User: An isoleucine, set between a proline and a cysteine on a target loop, touches five residues of the starting nanobody. The target is a bacterial DZANK-type domain-containing protein.

Target sequence: MNHMKRYALCPVCNFFVPAESEEQFCPICGAKLIRECLHCGKPITNPYDRFCPFCGEPYRKKHSRGKSKGKNL

Starting nanobody: QVQLQESGGGLVAAGGSLRLSCAASGNISSIDVMGWYRQAPGKERELVASILRDGETYYADSVKGRFTISRDNAKNTVYLAMASLKPEDTAVYYCAAVRLRPGPRGGYYEGYTIYWGQGTQVTVSS

The predicted pose of the binder on its target:
Amino acid sequence: MNHMKRYALCPVCNFFVPAESEEQFCPICGAKLIRECLHCGKPITNPYDRFCPFCGEPYRKKHSRGKSKGKNL
Amino acid sequence: QVQLQESGGGLVAAGGSLRLSCAASGNISSIDVMGWYRQAPGKERELVASILRDGETYYADSVKGRFTISRDNAKNTVYLAMASLKPEDTAVYYCAAVRLRPGPRGGYYEGYTIYWGQGTQVTVSS
Repeated sequence: MNHMKRYALCPVCNFFVPAESEEQFCPICGAKLIRECLHCGKPITNPYDRFCPFCGEPYRKKHSRGKSKGKNL
Repeated sequence: QVQLQESGGGLVAAGGSLRLSCAASGNISSIDVMGWYRQAPGKERELVASILRDGETYYADSVKGRFTISRDNAKNTVYLAMASLKPEDTAVYYCAAVRLRPGPRGGYYEGYTIYWGQGTQVTVSS
């Protein structure tokens, strides 16, 4: 068991994989997966976080928040 | 396993339209996402459009407003309607079927399996 697991997550939708995976793009929406906070560079250790715990920047774009389809993030 | 058969590719003049079809068969009950990818010579394969089981759709920015993905669940077939085609759309188009692996929290996915079709050539002449 890894207590310090790292992840790659989709910045658009709710998809993620372990960081060591070779995937570069989300199979749902095609966005490039991120492995680090784009603002501060810290690795992603909890793919369920909405915000980077080190600097507070959101991991995901706001494009789907309040989307015309009415779905929640 | 999952079998995907594309059809509808071909040569078309710029400004024209095509509709691609992808029939899915085999063990398809667990497929969560159907989509179209494309690969032009010398470029990486890219997702063009996808449609989820619940009907939600995604599009690459380069095709938004011109391409429409849809599906017919009774026929297990997904379609890509391509309009206002440009020479830059020239590529081999691949159908893909994706089984997502649910994470421990609902609404999140932590992996996937992807199945590919053989590809169909779309060529847009200037």

How does the interface look at the outset?

Reply: The structures here are models, so read every effect on binding as a prediction rather than a measurement. Numbering runs sequentially along each chain, without an antibody scheme. That isoleucine is target I28, met by binder S50, L52 and Y58 in CDR2 and by L100 and Y109 in CDR3. CDR3 also runs along target N14, F15 and F16 and reaches Y48. Each variant is built on the current lead and compared with it, beginning with this design.

User: Does L52W+E56P+R105K+Y108K retain less affinity than the starting design?

Reply: Yes, far less is predicted. In the lead, binder L52 rests on target I28, E56 forms a salt bridge with target K71, and R105 and Y108 lean on target Y48, with Y108 also covering target N14 and F16. The variant has no reliable placement. Lysine seems a poor substitute for a ring among aromatics, but any of these swaps could be responsible.

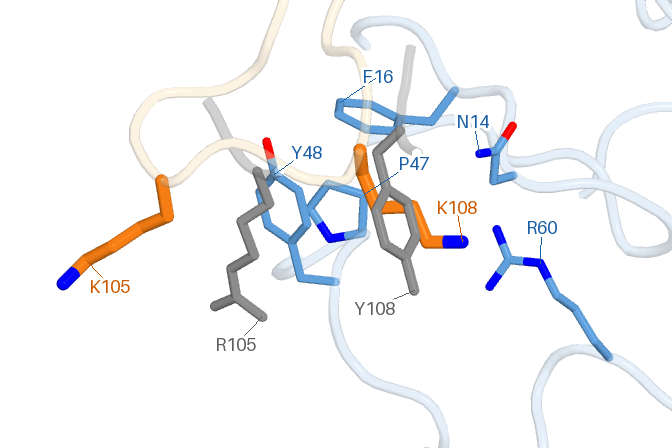
Binder swaps Y108K and R105K near target N14, F16 and Y48, with old side chains gray, new ones orange and target residues blue. Each close-up shows one of several predicted models, with close polar atoms joined by dashes; a bond that most other predictions lack is treated as absent in the text.

User: Suppose I say S50A+D54E+Y109F+Y112I would impair recognition. True?

Reply: True, the predicted impairment is severe, and no dependable pose emerges. Alanine lacks the hydroxyl with which binder S50 bonds to the target I28 backbone. The other swaps alter D54's salt bridge partner role with target K71, Y109 beside target I28, and Y112 against target F15, E23 and P27. Their effects cannot be separated.

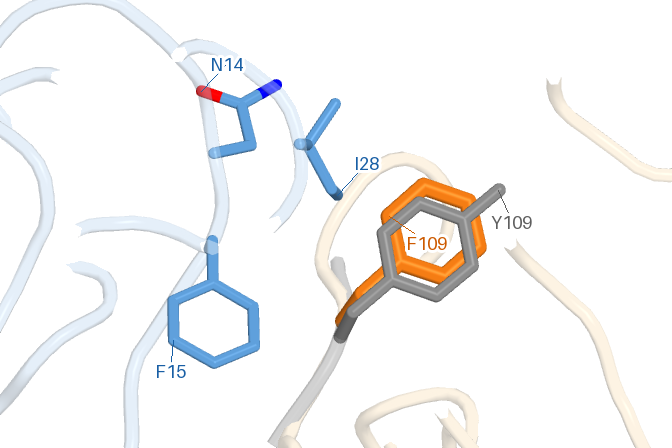
Binder Y109F beside target N14, F15 and I28.

User: Does Y58P+L100K+Y108F+Y109D bind less well than the current lead?

Reply: Yes, much less well in the prediction, with its position left uncertain. Binder Y58, L100 and Y109 all lie against target I28, and Y108 against target F16 and Y48. Placing two charges and a proline around an oily isoleucine plausibly spoils that packing. The milder Y108F cannot be judged in this company.

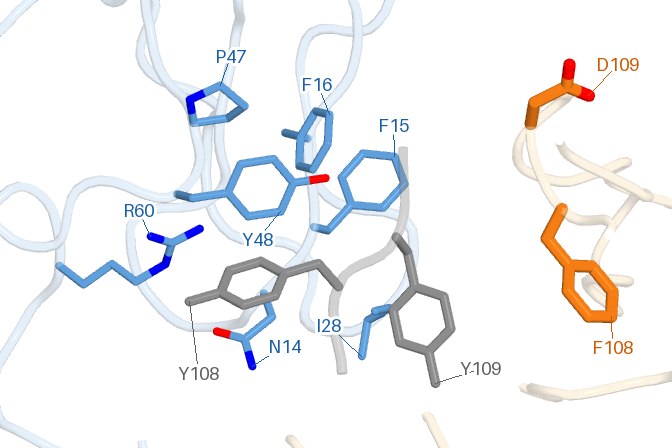
Binder Y108F and Y109D, overlaid on the lead's pose, near target N14, F16, I28 and Y48.

User: Does G111R retain less affinity?

Reply: Yes, less is predicted. Binder G111 in CDR3 makes a backbone hydrogen bond with target F16, whereas the variant cannot be placed with confidence. Glycine may permit a close approach or a bend in the loop that arginine hinders.

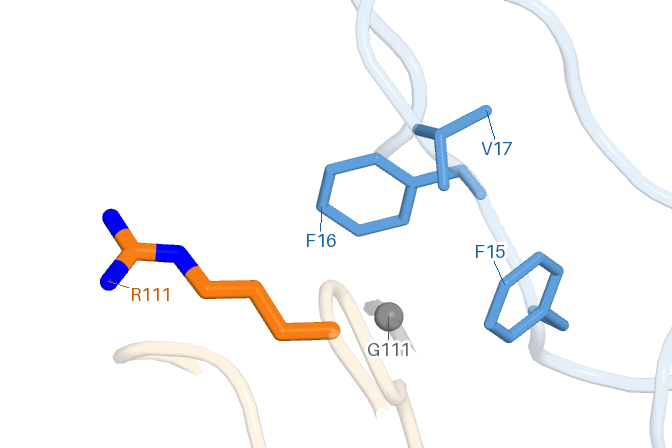
Binder G111R beside target F15, F16 and V17.

User: P104G would impair recognition. True?

Reply: Not true; predicted recognition improves greatly. Binder P104 in CDR3 lies against target Y48, while G104 hydrogen bonds to it through the backbone. Removing the proline ring frees a backbone NH and loosens the loop, which probably makes that bond possible. This variant becomes the current lead.

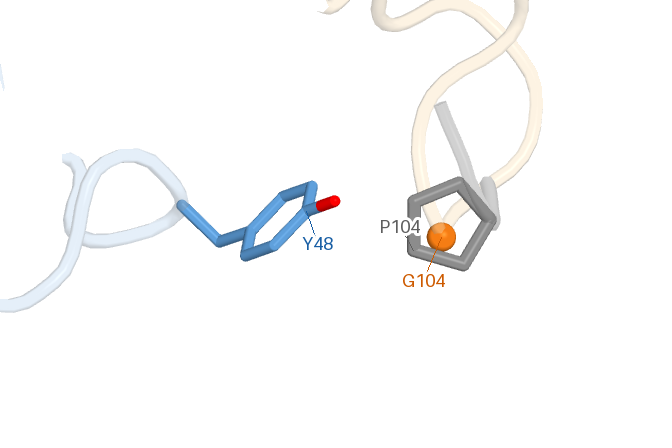
Binder P104G beside target Y48.

User: Does L52D+Y58G+V98L+G104A bind less well than the current lead?

Reply: Yes, far less well, as modelled. Binder L52 and Y58 cover target I28, with Y58 also on C29, but their replacements make no lasting contact. The pose moves, and binder L100 leaves target F15. Binder L98 meets target P27 more fully than valine does, and A104 keeps the bond to target Y48, so uncovering I28 is the likeliest cost.

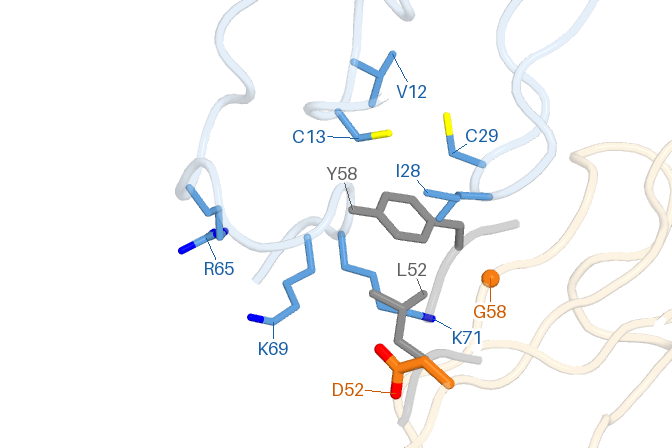
Binder Y58G and L52D near target V12, C13, I28 and C29.

User: Does S50K+Y109L+G111S+Y112F retain less affinity?

Reply: Yes, far less is expected, and the model settles on no trustworthy pose. In the lead, binder S50 bonds to the target I28 backbone, Y109 and G111 pair with the backbone around target F16, and Y112 lies on target F15, E23 and P27. A long lysine might crowd the serine's spot, though no swap is isolated.

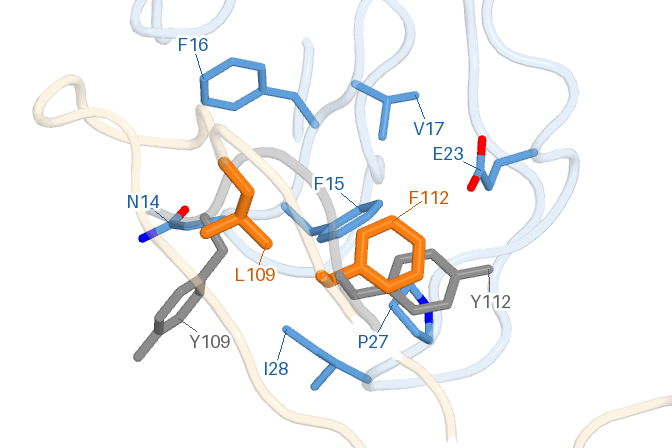
Binder Y112F and Y109L, overlaid on the lead's pose, near target F15, F16, P27 and I28.

User: D54A+G104A+Y109R+Y112Q would impair recognition. True?

Reply: True, heavily so in the prediction, which yields no convincing pose. Binder D54 and G104 make backbone hydrogen bonds in the lead, to target K69 and Y48 respectively. The other swaps put polar chains in place of two CDR3 rings near target F15, perhaps a poor match for that nonpolar surface.

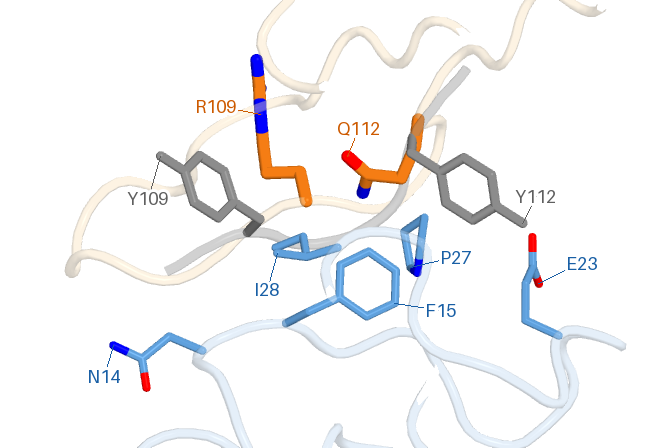
Binder Y109R and Y112Q, overlaid on the lead's pose, near target N14, F15, P27 and I28.

User: Does Y109E alone bind less well?

Reply: Yes, predicted binding is far weaker, with no secure placement. Binder Y109 pairs with target N14 and F16 through backbone atoms, which glutamate also has, so those bonds do not explain the result. The tyrosine side chain may help hold CDR3 in shape beside target F15 and I28.

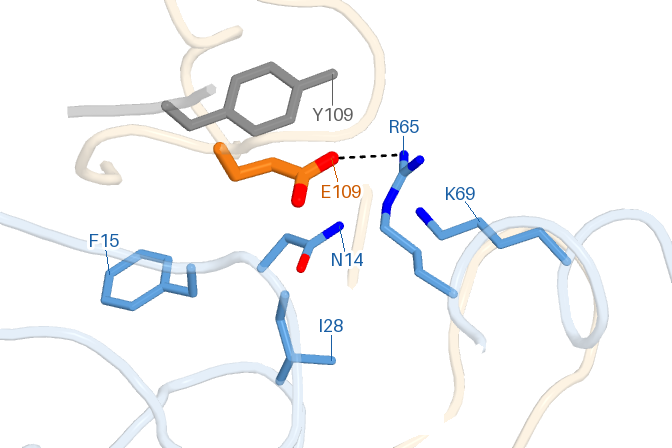
Binder Y109E near target N14, F15 and I28.

User: Does T57I+Y59G+Y108F+E110D retain less affinity than the current lead?

Reply: No, it is predicted to hold more, and it becomes the current lead. In CDR2, binder T57's hydrogen bond to target S68 gives way to I57 resting on S68 and pairing with the backbone of target R65 and G66. Binder Y59 has no consistent contact, whereas G59 bonds through its backbone to target R65. Nearby, binder G55 bonds to target S68, E56 forms a salt bridge with target K62, and Y58 meets target S64.

In CDR3, F108 and D110 keep their predecessors' contacts, though binder L100 leaves target F15 and G111 loses its bond to target F16. The gain probably comes from CDR2 engaging the target's basic C-terminal tail, but no single swap can take the credit.

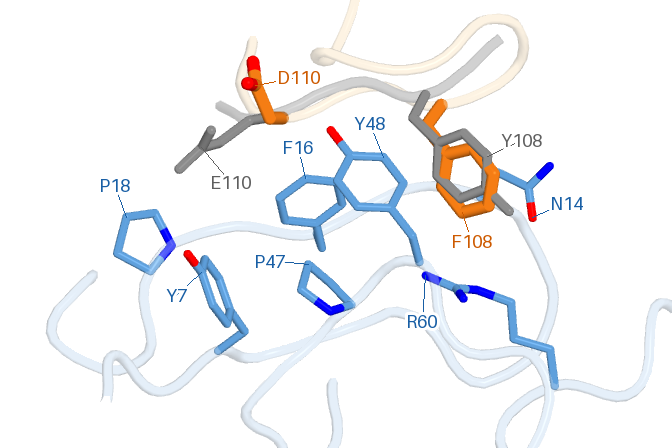
Binder Y108F and E110D near target N14, F16 and Y48.

User: L52A+L100Y+F108Q+Y109F would impair recognition. True?

Reply: True, the computed loss is large and the pose unresolved. Binder L52, L100 and Y109 all touch target I28 in the lead, so one side of that enclosure shrinks while another swells. Glutamine also removes binder F108's ring from target F16 and Y48. Either disturbance could matter.

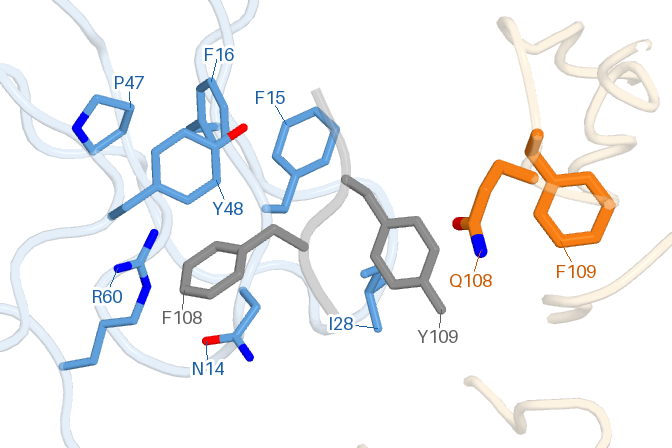
Binder Y109F and F108Q, overlaid on the lead's pose, near target N14, F16, I28 and Y48.

User: Does G59L bind less well?

Reply: Yes, less well by prediction. Binder G59's backbone bond to target R65 disappears, and leucine only grazes R65 and G66. Three more links to the tail go too: binder G55 to target S68, E56 to target K62, and I57 to target R65. Since tyrosine here also fails to engage the tail, a bulky side chain may obstruct its approach.

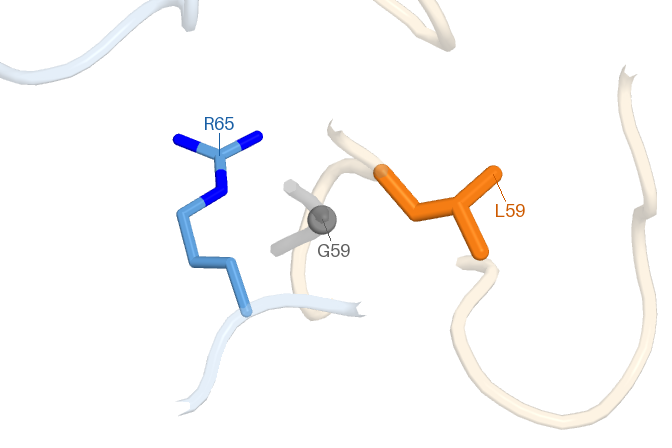
Binder G59L beside target R65.

User: Does G55D+Y58F+G103D+Y112L retain less affinity?

Reply: Yes, far less is predicted. Binder D55 gives up glycine's bond to target S68 and merely brushes target G70. F58 keeps target I28 and C29 but trades V12 and S64 for C13. Binder D103 turns a faint touch on target Y48 into a hydrogen bond, and L112 keeps tyrosine's partners. Meanwhile, binder E56 loses its salt bridge and I57 its backbone bonds. New contacts with target P27 and L73 apparently cannot offset the disturbed tail.

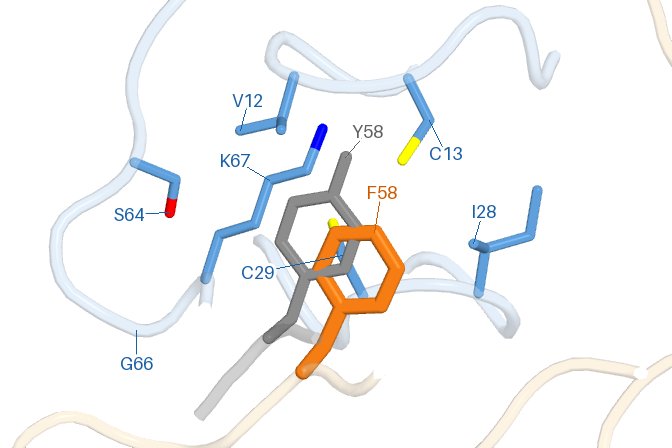
Binder Y58F near target V12, C13, I28, C29 and S64.

User: D54Y+G55Q+I57L+Y58L would impair recognition. True?

Reply: True, predicted recognition drops sharply, leaving no credible pose. All four sit in CDR2, where binder D54 forms a salt bridge with target K67, G55 and I57 pair with the tail's backbone, and Y58 spans target V12, I28, C29 and S64. Losing an acid, a flexible glycine and a broad ring together may be too much.

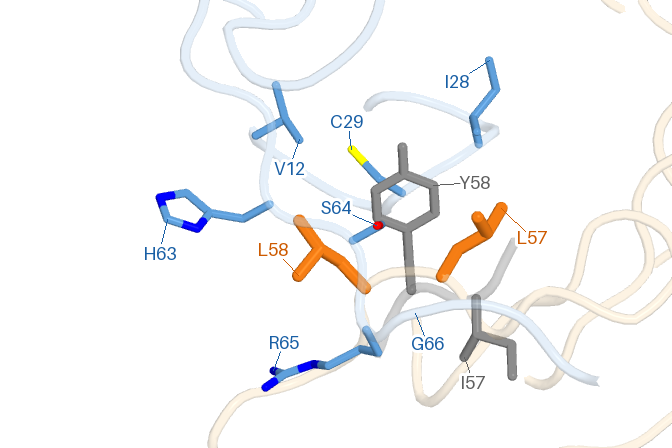
Binder Y58L and I57L, overlaid on the lead's pose, near target I28, C29, S64 and R65.

User: Does D54E+G55Y+I57Q+Y112Q bind less well?

Reply: Yes, much less well in the model, which cannot place it reliably. Glutamate keeps the charge that binder D54 offers target K67. However, G55Y adds bulk beside target S68, I57Q replaces a branched chain that favors an extended backbone, and Y112Q takes a ring off target F15 and P27. Which matters most is unclear.

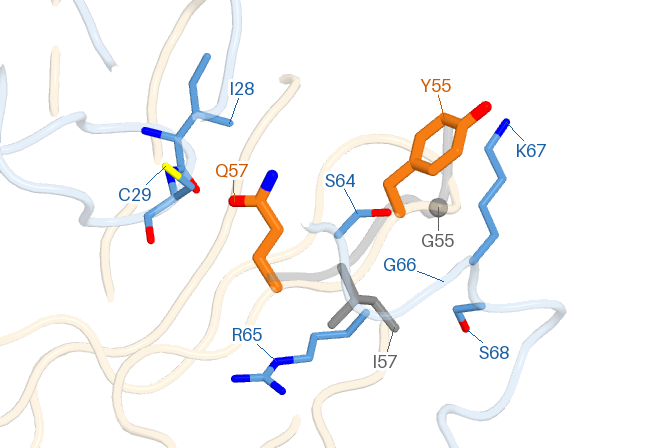
Binder I57Q and G55Y, overlaid on the lead's pose, near target R65, G66, K67 and S68.

User: Does D110G retain less affinity?

Reply: Yes, less is expected. Binder D110 lies against target F16, which glycine hardly reaches. Glutamate also makes that contact, so having a side chain to lean on the ring seems useful. The same three tail links lost with G59L vanish, despite new contacts from binder E56 and Y58 to target K67 and from G103 to target Y48.

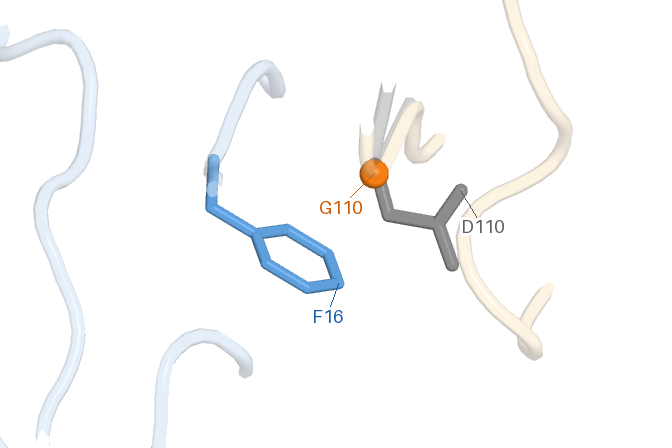
Binder D110G beside target F16.

User: G107H would impair recognition. True?

Reply: True, according to the prediction. Binder G107 makes a backbone hydrogen bond to target N14, while histidine only skims it. This CDR3 bend may need glycine's conformational freedom. Those three tail links also disappear, a distant effect that the local contacts do not explain.

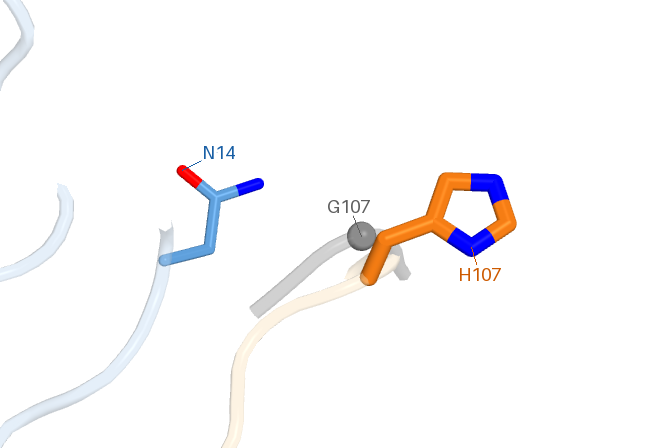
Binder G107H beside target N14.

User: Does V33A bind less well?

Reply: Yes, far less well, as computed. Binder V33 in CDR1 only lightly touches target P27 and I28, and alanine loses even that. The pose shifts and the three tail links break, although binder Y37, A49 and E56 find contacts with target P27, L73 and K67 respectively. So slight a contact hardly explains the loss; valine may support the neighboring binder loops.

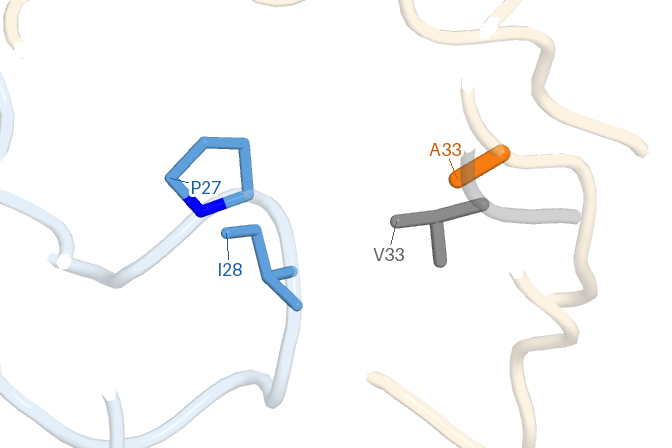
Binder V33A near target P27 and I28.

User: Which design comes out best overall?

Reply: The one carrying T57I+Y59G+P104G+Y108F+E110D. It is predicted to bind far better than the starting nanobody, with a confidently modelled interface.

Its sequence: QVQLQESGGGLVAAGGSLRLSCAASGNISSIDVMGWYRQAPGKERELVASILRDGEIYGADSVKGRFTISRDNAKNTVYLAMASLKPEDTAVYYCAAVRLRPGGRGGFYDGYTIYWGQGTQVTVSS

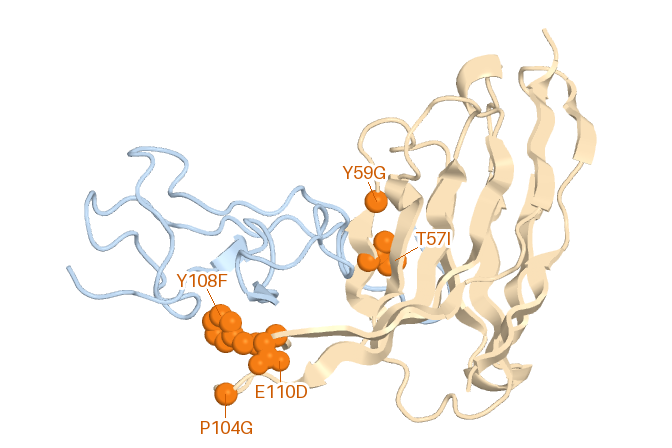
The whole final complex, with the target pale blue, the binder pale orange and side chains that differ from the start as orange spheres.

User: What does this target want from a binder?

Reply: The predictions favor nonpolar cover around target I28 and C29, supplied by binder L47, L52, Y58 and L100, with a small hydrogen bonding serine at 50 and valine kept at 33. Along target N14 to F16, they favor backbone pairing from binder Y109, flanked by an aromatic ring at 108, a side chain at 110, and Y112 over target F15 and P27. Glycine is preferred at binder 104, beside target Y48, and at 107 and 111.

For the target's basic tail, they favor backbone bonds from binder G55, I57 and G59, with acidic D54, E56 and D61 meeting target K67, K62 and R65 respectively. These contacts shift readily between variants, so they are the less certain part.

The single swaps argue against bulk at binder 59, 107 or 111, proline at 104, glutamate at 109, and trimming 33 or 110. Stripping or charging the cover around target I28 also looks unfavorable, though that evidence comes from combined swaps.